Designing a nanobody against the exodeoxyribonuclease 7 small subunit

The target is the exodeoxyribonuclease 7 small subunit from the PVC group: MGKKNQTAPASFEEALEELEAILREIESGKVSLEDSLVKYERGNFLIQHCRGILNSAEKRIEEITRNADGTTSTAPMQQPSGED

The starting nanobody, numbered sequentially like the target, is: EVQLVESGGGLVQAGGSLGLSCSASGLTSSISSMGWYRQAPGKQREFVARIFPADITRYADTVKGRFTISRDNAKNTVYLQMNSLKPEDTAVYYCSSGAANSPRYWGQGTLVTVSS

Predicted starting complex, target first:
């Protein structure tokens, strides 16, 4: 049965651990083609989930940096702190 | 709060079989990764088996082929079927939940004694 309704792991760390386990299983050569495809689909889901988390974190960091980076300019009418 | 409760431990003759179970409560009905560990008297705790949501199982070499981990998602319960038991399998068996490097929750353990 296809895994159309995939459940995200409880944490980023658990997602990485499961992805590692999937990769080791596929690389072992002990998995049939059919089982490998199922595990590959789960692996793709986990990769996209992790990328989403990292993208959100990156945007948050970018927002924080943009607020701070307004401080590295030599322009006199910058945000009060004017520093990075 | 998450609680893990093991059951099924006991005394069994060498060559026999015993099934352990671990009920998880306090989770939101989903169990990401569950494992079994054991600690024999005077030894460090060691990995026995783990099951991942992708139906991937992992076993320590010392139990591979004799032990089977499985899970019933509807009951939030993980099982360890132990066959061809040996005296060296005597230990307290612990259920765990969370990442392998840093399990967040542990049960109190269930004693398995295998007599020769």
């Amino acid at each position: 049965m296809g895994k159309k309704n995939q459940t995200a792991p409880a944490s980023f760390e658990e997602a990485l651990e499961e992805l590692e386990a999937i990769l080791r299983e596929i690389e072992s050569g002990k998995v049939s083609l059919e089982d490998s495809l199922v595990k590959y689909e789960r692996g793709n889901f986990l990769i996209q989930h992790c990328r989403g988390i990292l993208n959100s974190a990156e945007k948050r960091i970018e927002e924080i940096t943009r607020n701070a980076d307004g401080t590295t300019s030599t322009a006199p009418m910058q945000q009060p702190s004017g520093e990075d | 709060e998450v609680q893990l409760v093991e059951s099924g431990g006991g005394l069994v003759q060498a060559g026999g079989s015993l099934g352990l179970s671990c009920s998880a409560s306090g989770l939101t009905s989903s169990i990401s990764s569950m494992g079994w560990y054991r600690q024999a008297p005077g030894k460090q705790r060691e990995f026995v088996a783990r099951i991942f949501p992708a139906d991937i199982t992992r076993y320590a070499d010392t139990v591979k082929g004799r032990f089977t981990i499985s899970r019933d998602n509807a009951k939030n319960t993980v099982y360890l079927q132990m066959n061809s038991l040996k005296p060296e399998d005597t230990a307290v068996y612990y259920c765990s939940s969370g990442a392998a490097n840093s399990p967040r929750y542990w049960g109190q353990g269930t004693l398995v004694t295998v007599s020769s």

All structures and binding effects here are computed rather than measured, so they may be mistaken.

What does F52L/D55E/G98S/R104E do to the starting nanobody? Predicted affinity falls. Neither the start nor this candidate docks reliably, so no contacts explain the effect of these CDR2 and CDR3 mutations.

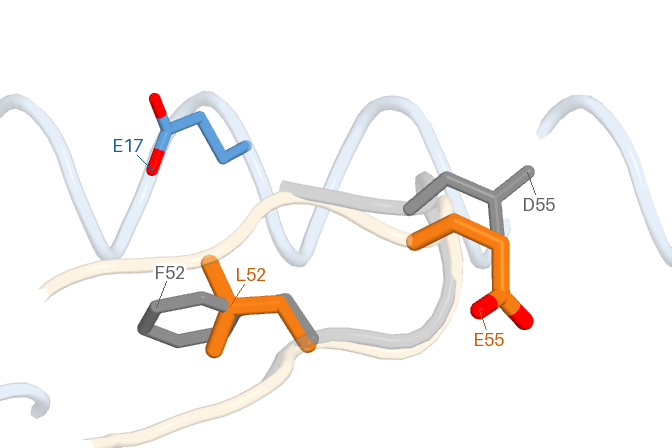
F52L and D55E near target E17, with the old binder laid onto the new pose (old side chains gray, new orange, target blue). Each close-up shows one of several predicted models, with close polar atoms joined by dashes; a bond that most other predictions lack is treated as absent in the text.

How does R50Y, in CDR2, fare? Predicted affinity stays about level. Trading a positive charge for an aromatic ring leaves the binding position unresolved.

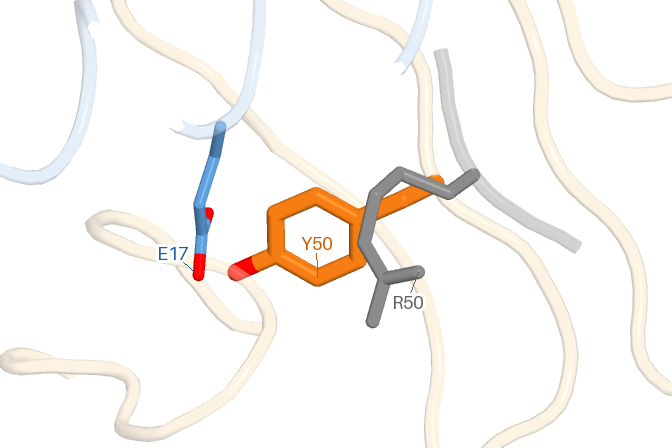
R50Y beside target E17.

And R50N? It is predicted to be harmless, but brings no gain. A small amide settles the complex no better than tyrosine, so the start remains the working design.

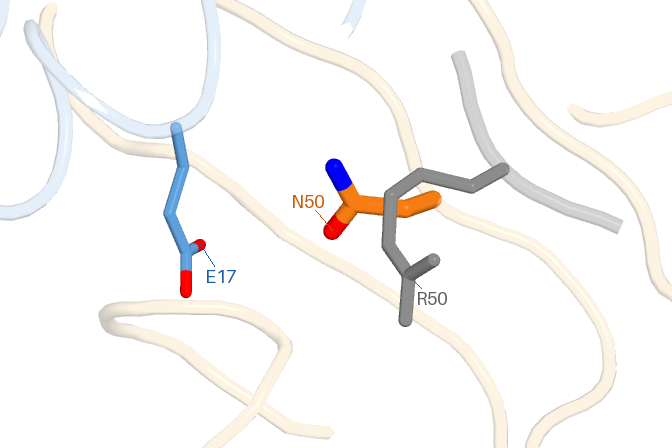
R50N beside target E17.

What comes of I56A/R58K/A99V/A100S? The candidate outperforms the start in silico and becomes the working design. A defined interface appears on a target helix. In CDR2, A56 rests against target A21 and I22, and K58 forms a salt bridge with target E17. In CDR3, V99 lies against target E14 and S100 hydrogen-bonds to target E17. Positive and polar groups plausibly suit this acidic surface, though no mutation can be credited individually.

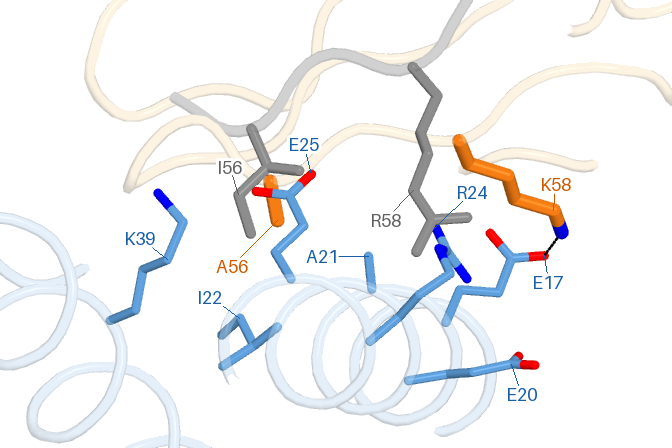
I56A and R58K among target E17, A21, I22 and E25.

What about G98S by itself? Predicted affinity rises sharply, and the mutation is kept. Glycine made no lasting contact, whereas the serine hydroxyl hydrogen-bonds to target E14. The nanobody's S32, in CDR1, also gains contact with target P9 and hydrogen bonds to target E14 and the A10 backbone. One hydroxyl thus seems to organize a network spanning two loops. It was also in the first candidate, so its benefit apparently depends on the surrounding sequence.

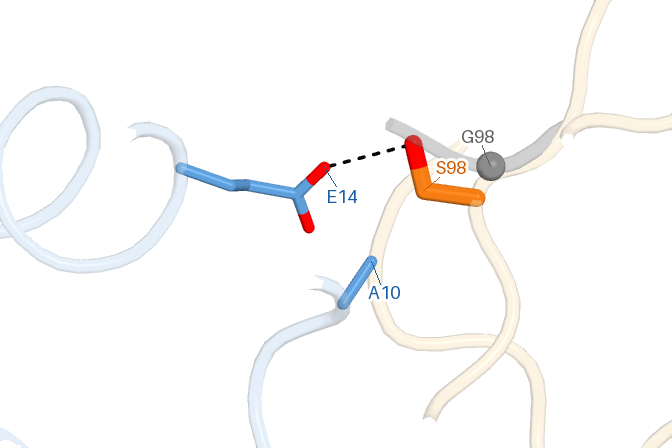
G98S with target A10 and E14.

Where does R50L/F52G/T57R/N101S lead? It is predicted to be very harmful, and reliable docking is lost. R50 had a salt bridge to target E17, F52 covered target E14, E17, E18 and A21, and T57 hydrogen-bonded to target R24 and E25. Losing the charge, ring and hydroxyl probably matters more than changing N101, which only grazed target A10.

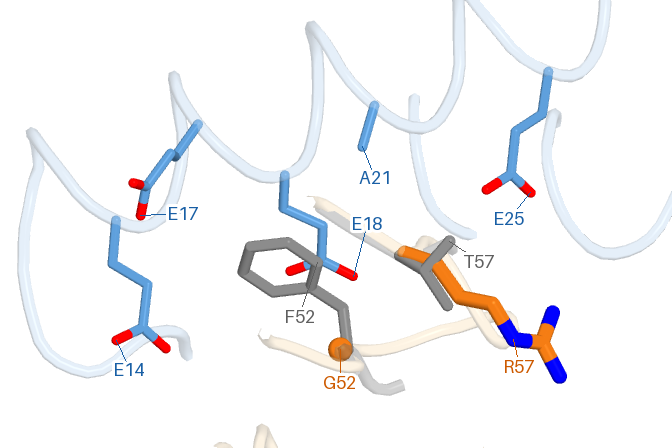
F52G and T57R laid onto the earlier pose, near target E17, A21 and E25.

What is the effect of D55G? Predicted affinity hardly moves, and the working design stands. Aspartate and glycine both merely brush target E25 and K39, suggesting this side chain contributes little. Elsewhere, the nanobody's S32 loses its bond to the target A10 backbone and its A54 loses side-on contact with target K39, without evident cost.

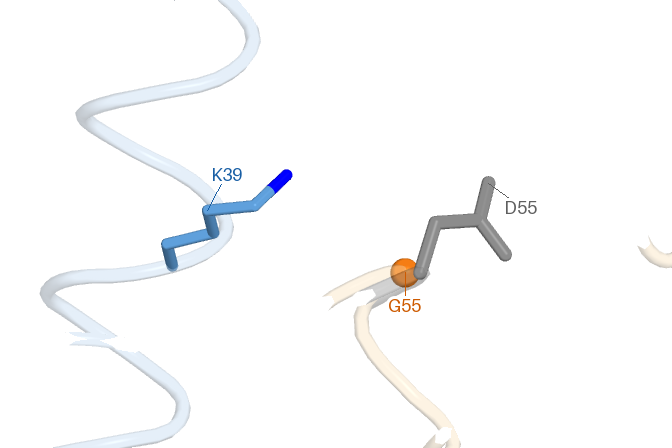
D55G near target K39.

How does S32I/S98Y/S100W compare? It underperforms badly in silico, with no dependable complex. S32 and S98 both hydrogen-bonded to target E14, while S100 had come to skim target A8 to A10. Bulky replacements probably crowd this polar junction, and isoleucine has no hydroxyl to offer.

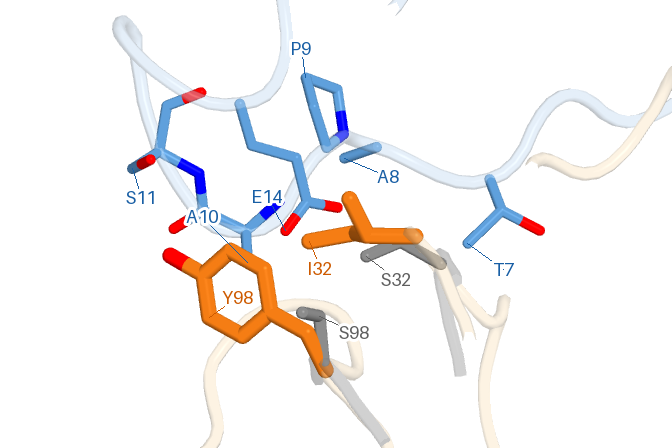
S32I and S98Y laid onto the earlier pose, near target P9, A10 and E14.

What happens with F52M/P53R/R104T? Predicted affinity drops steeply and the placement becomes uncertain. Methionine lacks the flat ring that F52 laid on the target helix. P53 leaned on target R42, where another arginine could be repelled. R104 had little contact with target E14, making it a less likely cause.

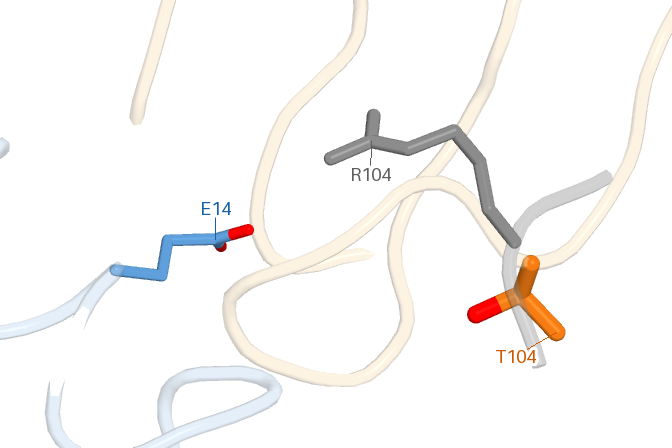
R104T laid onto the earlier pose, near target E14.

And with S30D/S33A/F52S/R104S? The set is predicted to be strongly harmful, leaving no trustworthy binding position. It removes the F52 ring and S33's hydrogen bond to target E14, and shifts charge toward negative against an acidic partner. S30 and R104 only brushed target T7 and E14, respectively.

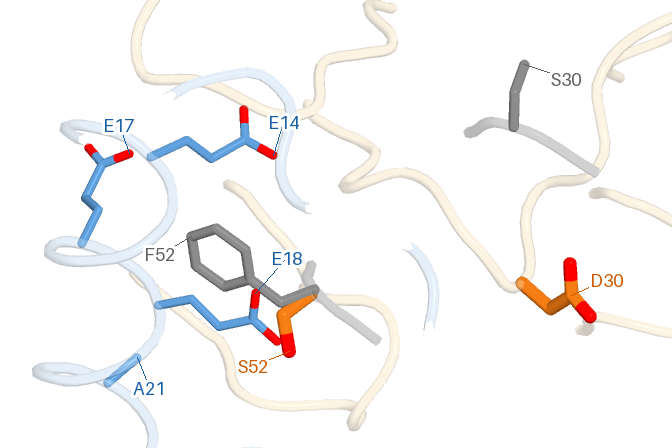
F52S and S30D laid onto the earlier pose, with target E14, E17, E18 and A21.

What does I31N/R50K/A56R bring? It brings a large fall in predicted affinity and an unresolved complex. Arginine is probably too big for the spot A56 occupied against target A21 and I22. Lysine keeps the charge of R50 but may not reproduce its salt bridge to target E17. I31 was marginal, grazing target T7.

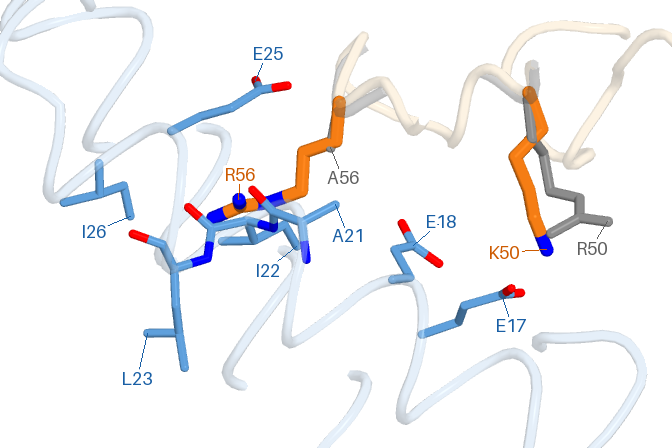
A56R and R50K laid onto the earlier pose, near target E17, A21 and I22.

How does M34I/D55G/S102G perform? It is predicted to be helpful and becomes the working design. Positions 34 and 102 have no persistent target contact before or after, and position 55 still just brushes target E25 and K39. The nanobody's S29 gains a backbone hydrogen bond to target T7. Since D55G alone was neutral, the other mutations may help by reshaping CDR1 or CDR3, but the contacts cannot settle this.

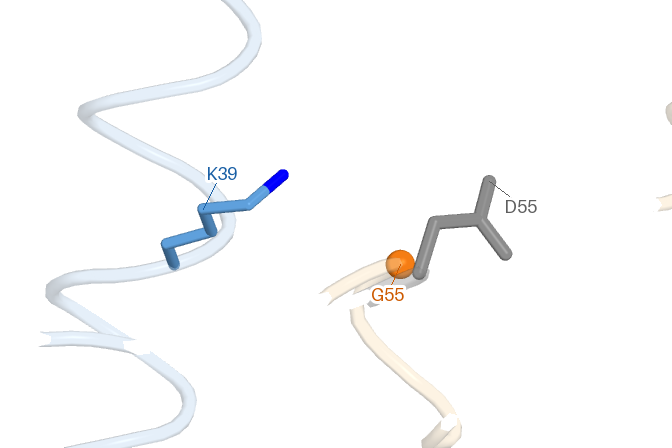
D55G near target K39.

What follows from R50N/T57L/K58S/S100G? The candidate underperforms heavily in silico and no longer docks convincingly. It gives up the R50 and K58 salt bridges to target E17, the T57 hydroxyl bonded to target E25, and S100, which by now hydrogen-bonds to the target A8 backbone. R50N was harmless earlier, but there was then no defined interface to disturb.

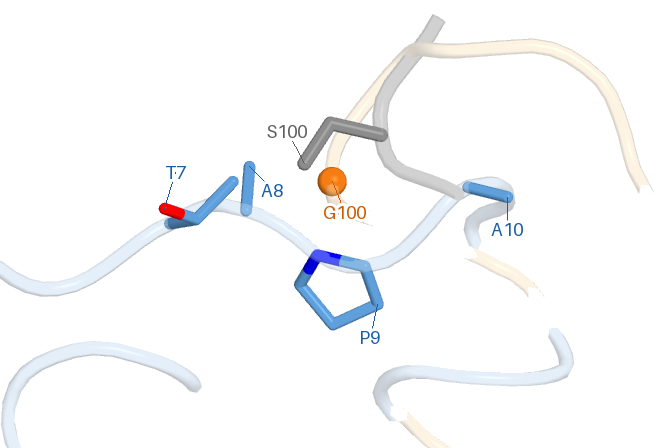
S100G beside target T7 to A10.

What does F52N do alone? Predicted affinity plunges, and the binding position is no longer defined. Phenylalanine lay across target E17, E18 and A21, where a broad ring can cover the alanine and the glutamates' hydrocarbon stems. A small polar amide presumably cannot. This isolates the importance of F52, whose loss may also explain earlier setbacks.

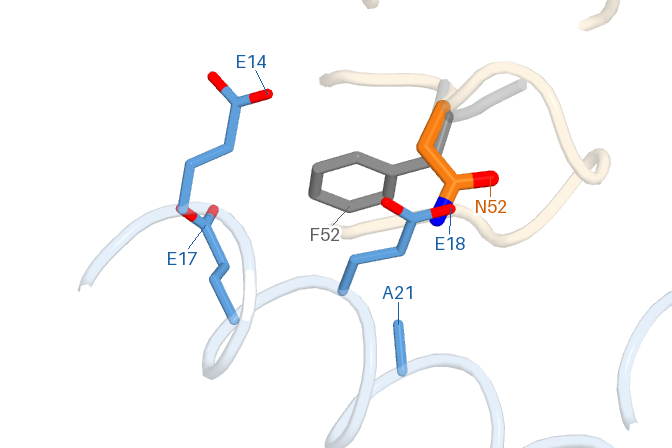
F52N laid onto the earlier pose, near target E14, E17, E18 and A21.

How about F52L/A54E/A56K/S100N? It is predicted to be severely harmful, with no credible docking. Besides losing the ring, it enlarges three small contact residues: A54 against target K39 and R42, A56 against target A21 and I22, and S100 against target A8. Glutamate looks complementary to the basic pair, but any benefit is outweighed in this combination.

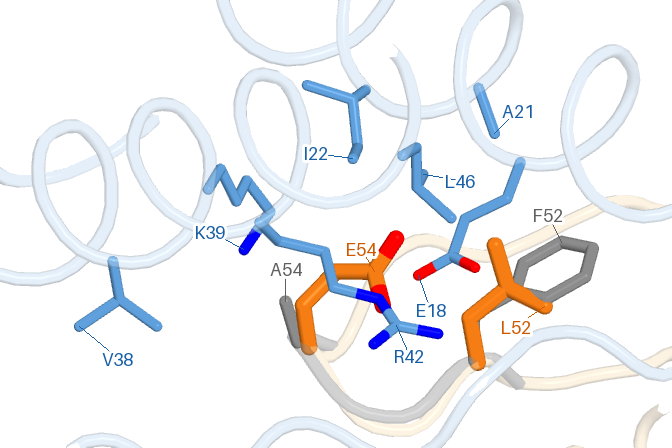
A54E and F52L laid onto the earlier pose, near target A21, K39 and R42.

What results from F52L/T57W/V99Y? Predicted affinity falls a long way, and the interface becomes indeterminate. Leucine is hydrophobic but probably covers the target helix less well than phenylalanine. Tryptophan replaces the T57 hydroxyl that bonded to target E25, and tyrosine adds bulk where V99 now only skims target A10.

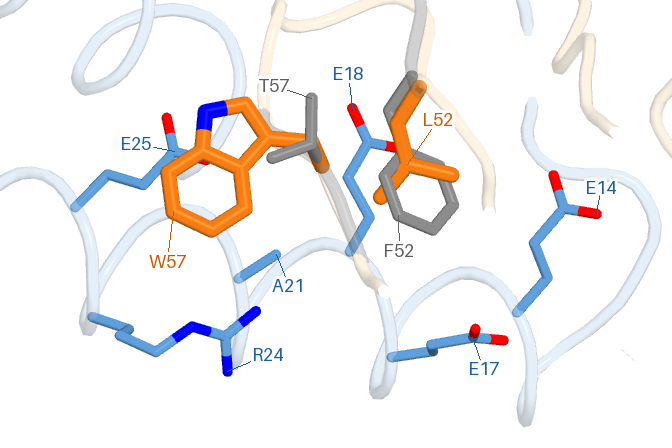
F52L and T57W laid onto the earlier pose, near target E17, A21, R24 and E25.

What does S32W change? It underperforms by a wide margin in silico, although it still docks. Tryptophan touches target A8, P9, E14 and E18 and hydrogen-bonds to E18, while the nanobody's R104 gains a salt bridge to target E14. However, serine's bonds to target E14 and the A10 backbone disappear, and S100 stops resting on target A8. The new contacts apparently cannot replace that compact polar network.

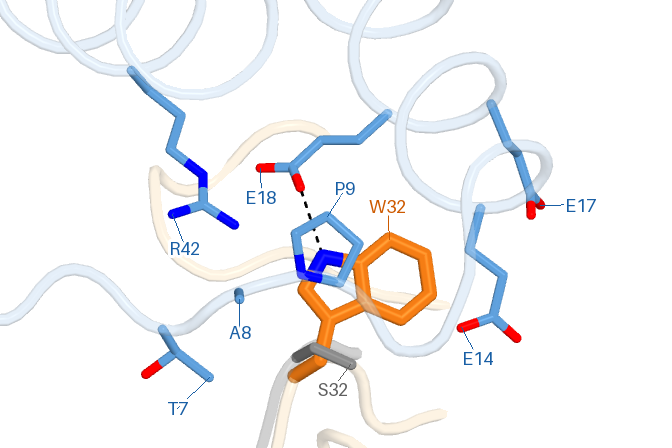
S32W among target A8, P9, E14 and E18.

How does S29M/A54P/V99A turn out? It is predicted to be highly harmful, and the docking is unreliable. S29 and A54 made backbone hydrogen bonds to target T7 and K39, respectively, while V99 scarcely met target A10. Proline restricts the backbone and may distort CDR2, though its share of the loss is not isolated.

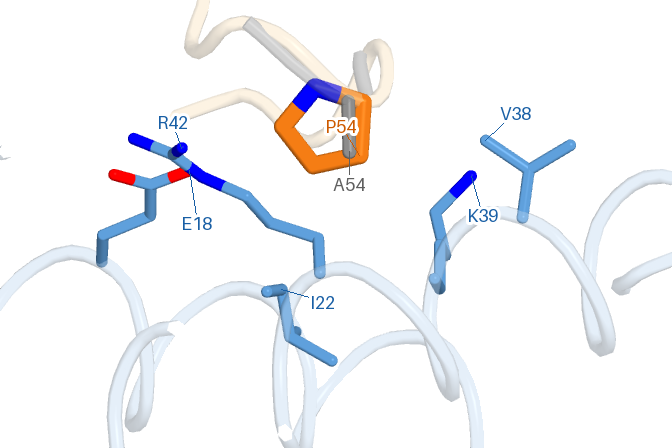
A54P near target V38, K39 and R42.

What about A54Q? Predicted affinity falls. Glutamine keeps the backbone bond to target K39 and the contact with target R42, but leans on target V38 instead of K39. The nanobody's F52 meanwhile trades target A21 for E14, suggesting that the longer side chain nudges the ring from its preferred place.

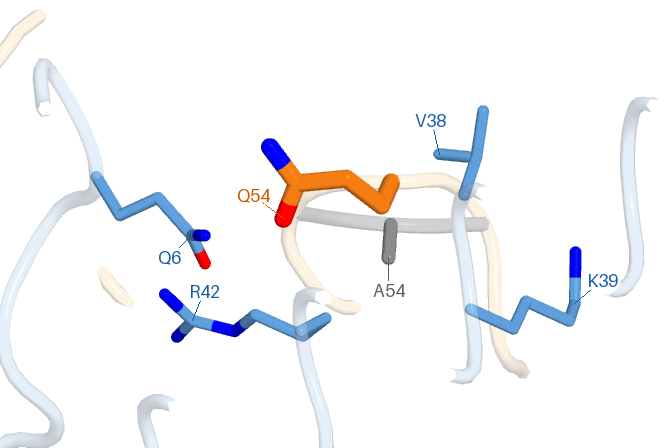
A54Q with target V38, K39 and R42.

The best design overall carries M34I/D55G/I56A/R58K/G98S/A99V/A100S/S102G. It far outperforms the start in silico and has a confidently modelled interface.

Its sequence is: EVQLVESGGGLVQAGGSLGLSCSASGLTSSISSIGWYRQAPGKQREFVARIFPAGATKYADTVKGRFTISRDNAKNTVYLQMNSLKPEDTAVYYCSSSVSNGPRYWGQGTLVTVSS

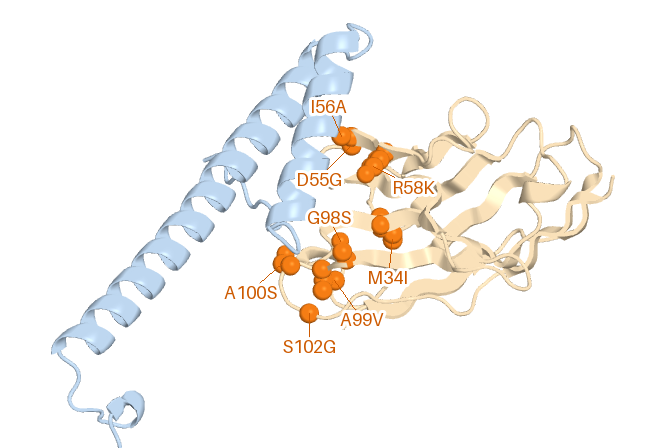
The final complex, with the target pale blue, the nanobody pale orange and mutated side chains as orange spheres.

So what does this target want from a binder? The predictions favor a phenylalanine at nanobody position 52 across target E17, E18 and A21, and small hydroxyl residues at 32 and 98 bonding to target E14. Single mutations support these choices, along with alanine at 54 beside target K39 and R42.

With less direct evidence, they favor positive R50 and K58 at target E17, a small A56 against target A21 and I22, T57 bonding to target R24 and E25, and P53 against target R42. The nanobody's S29 and S100 hold the target's loop at T7 and A8. The predictions argue against removing the ring at 52, enlarging the small contact residues, or giving up the charges that face target E17.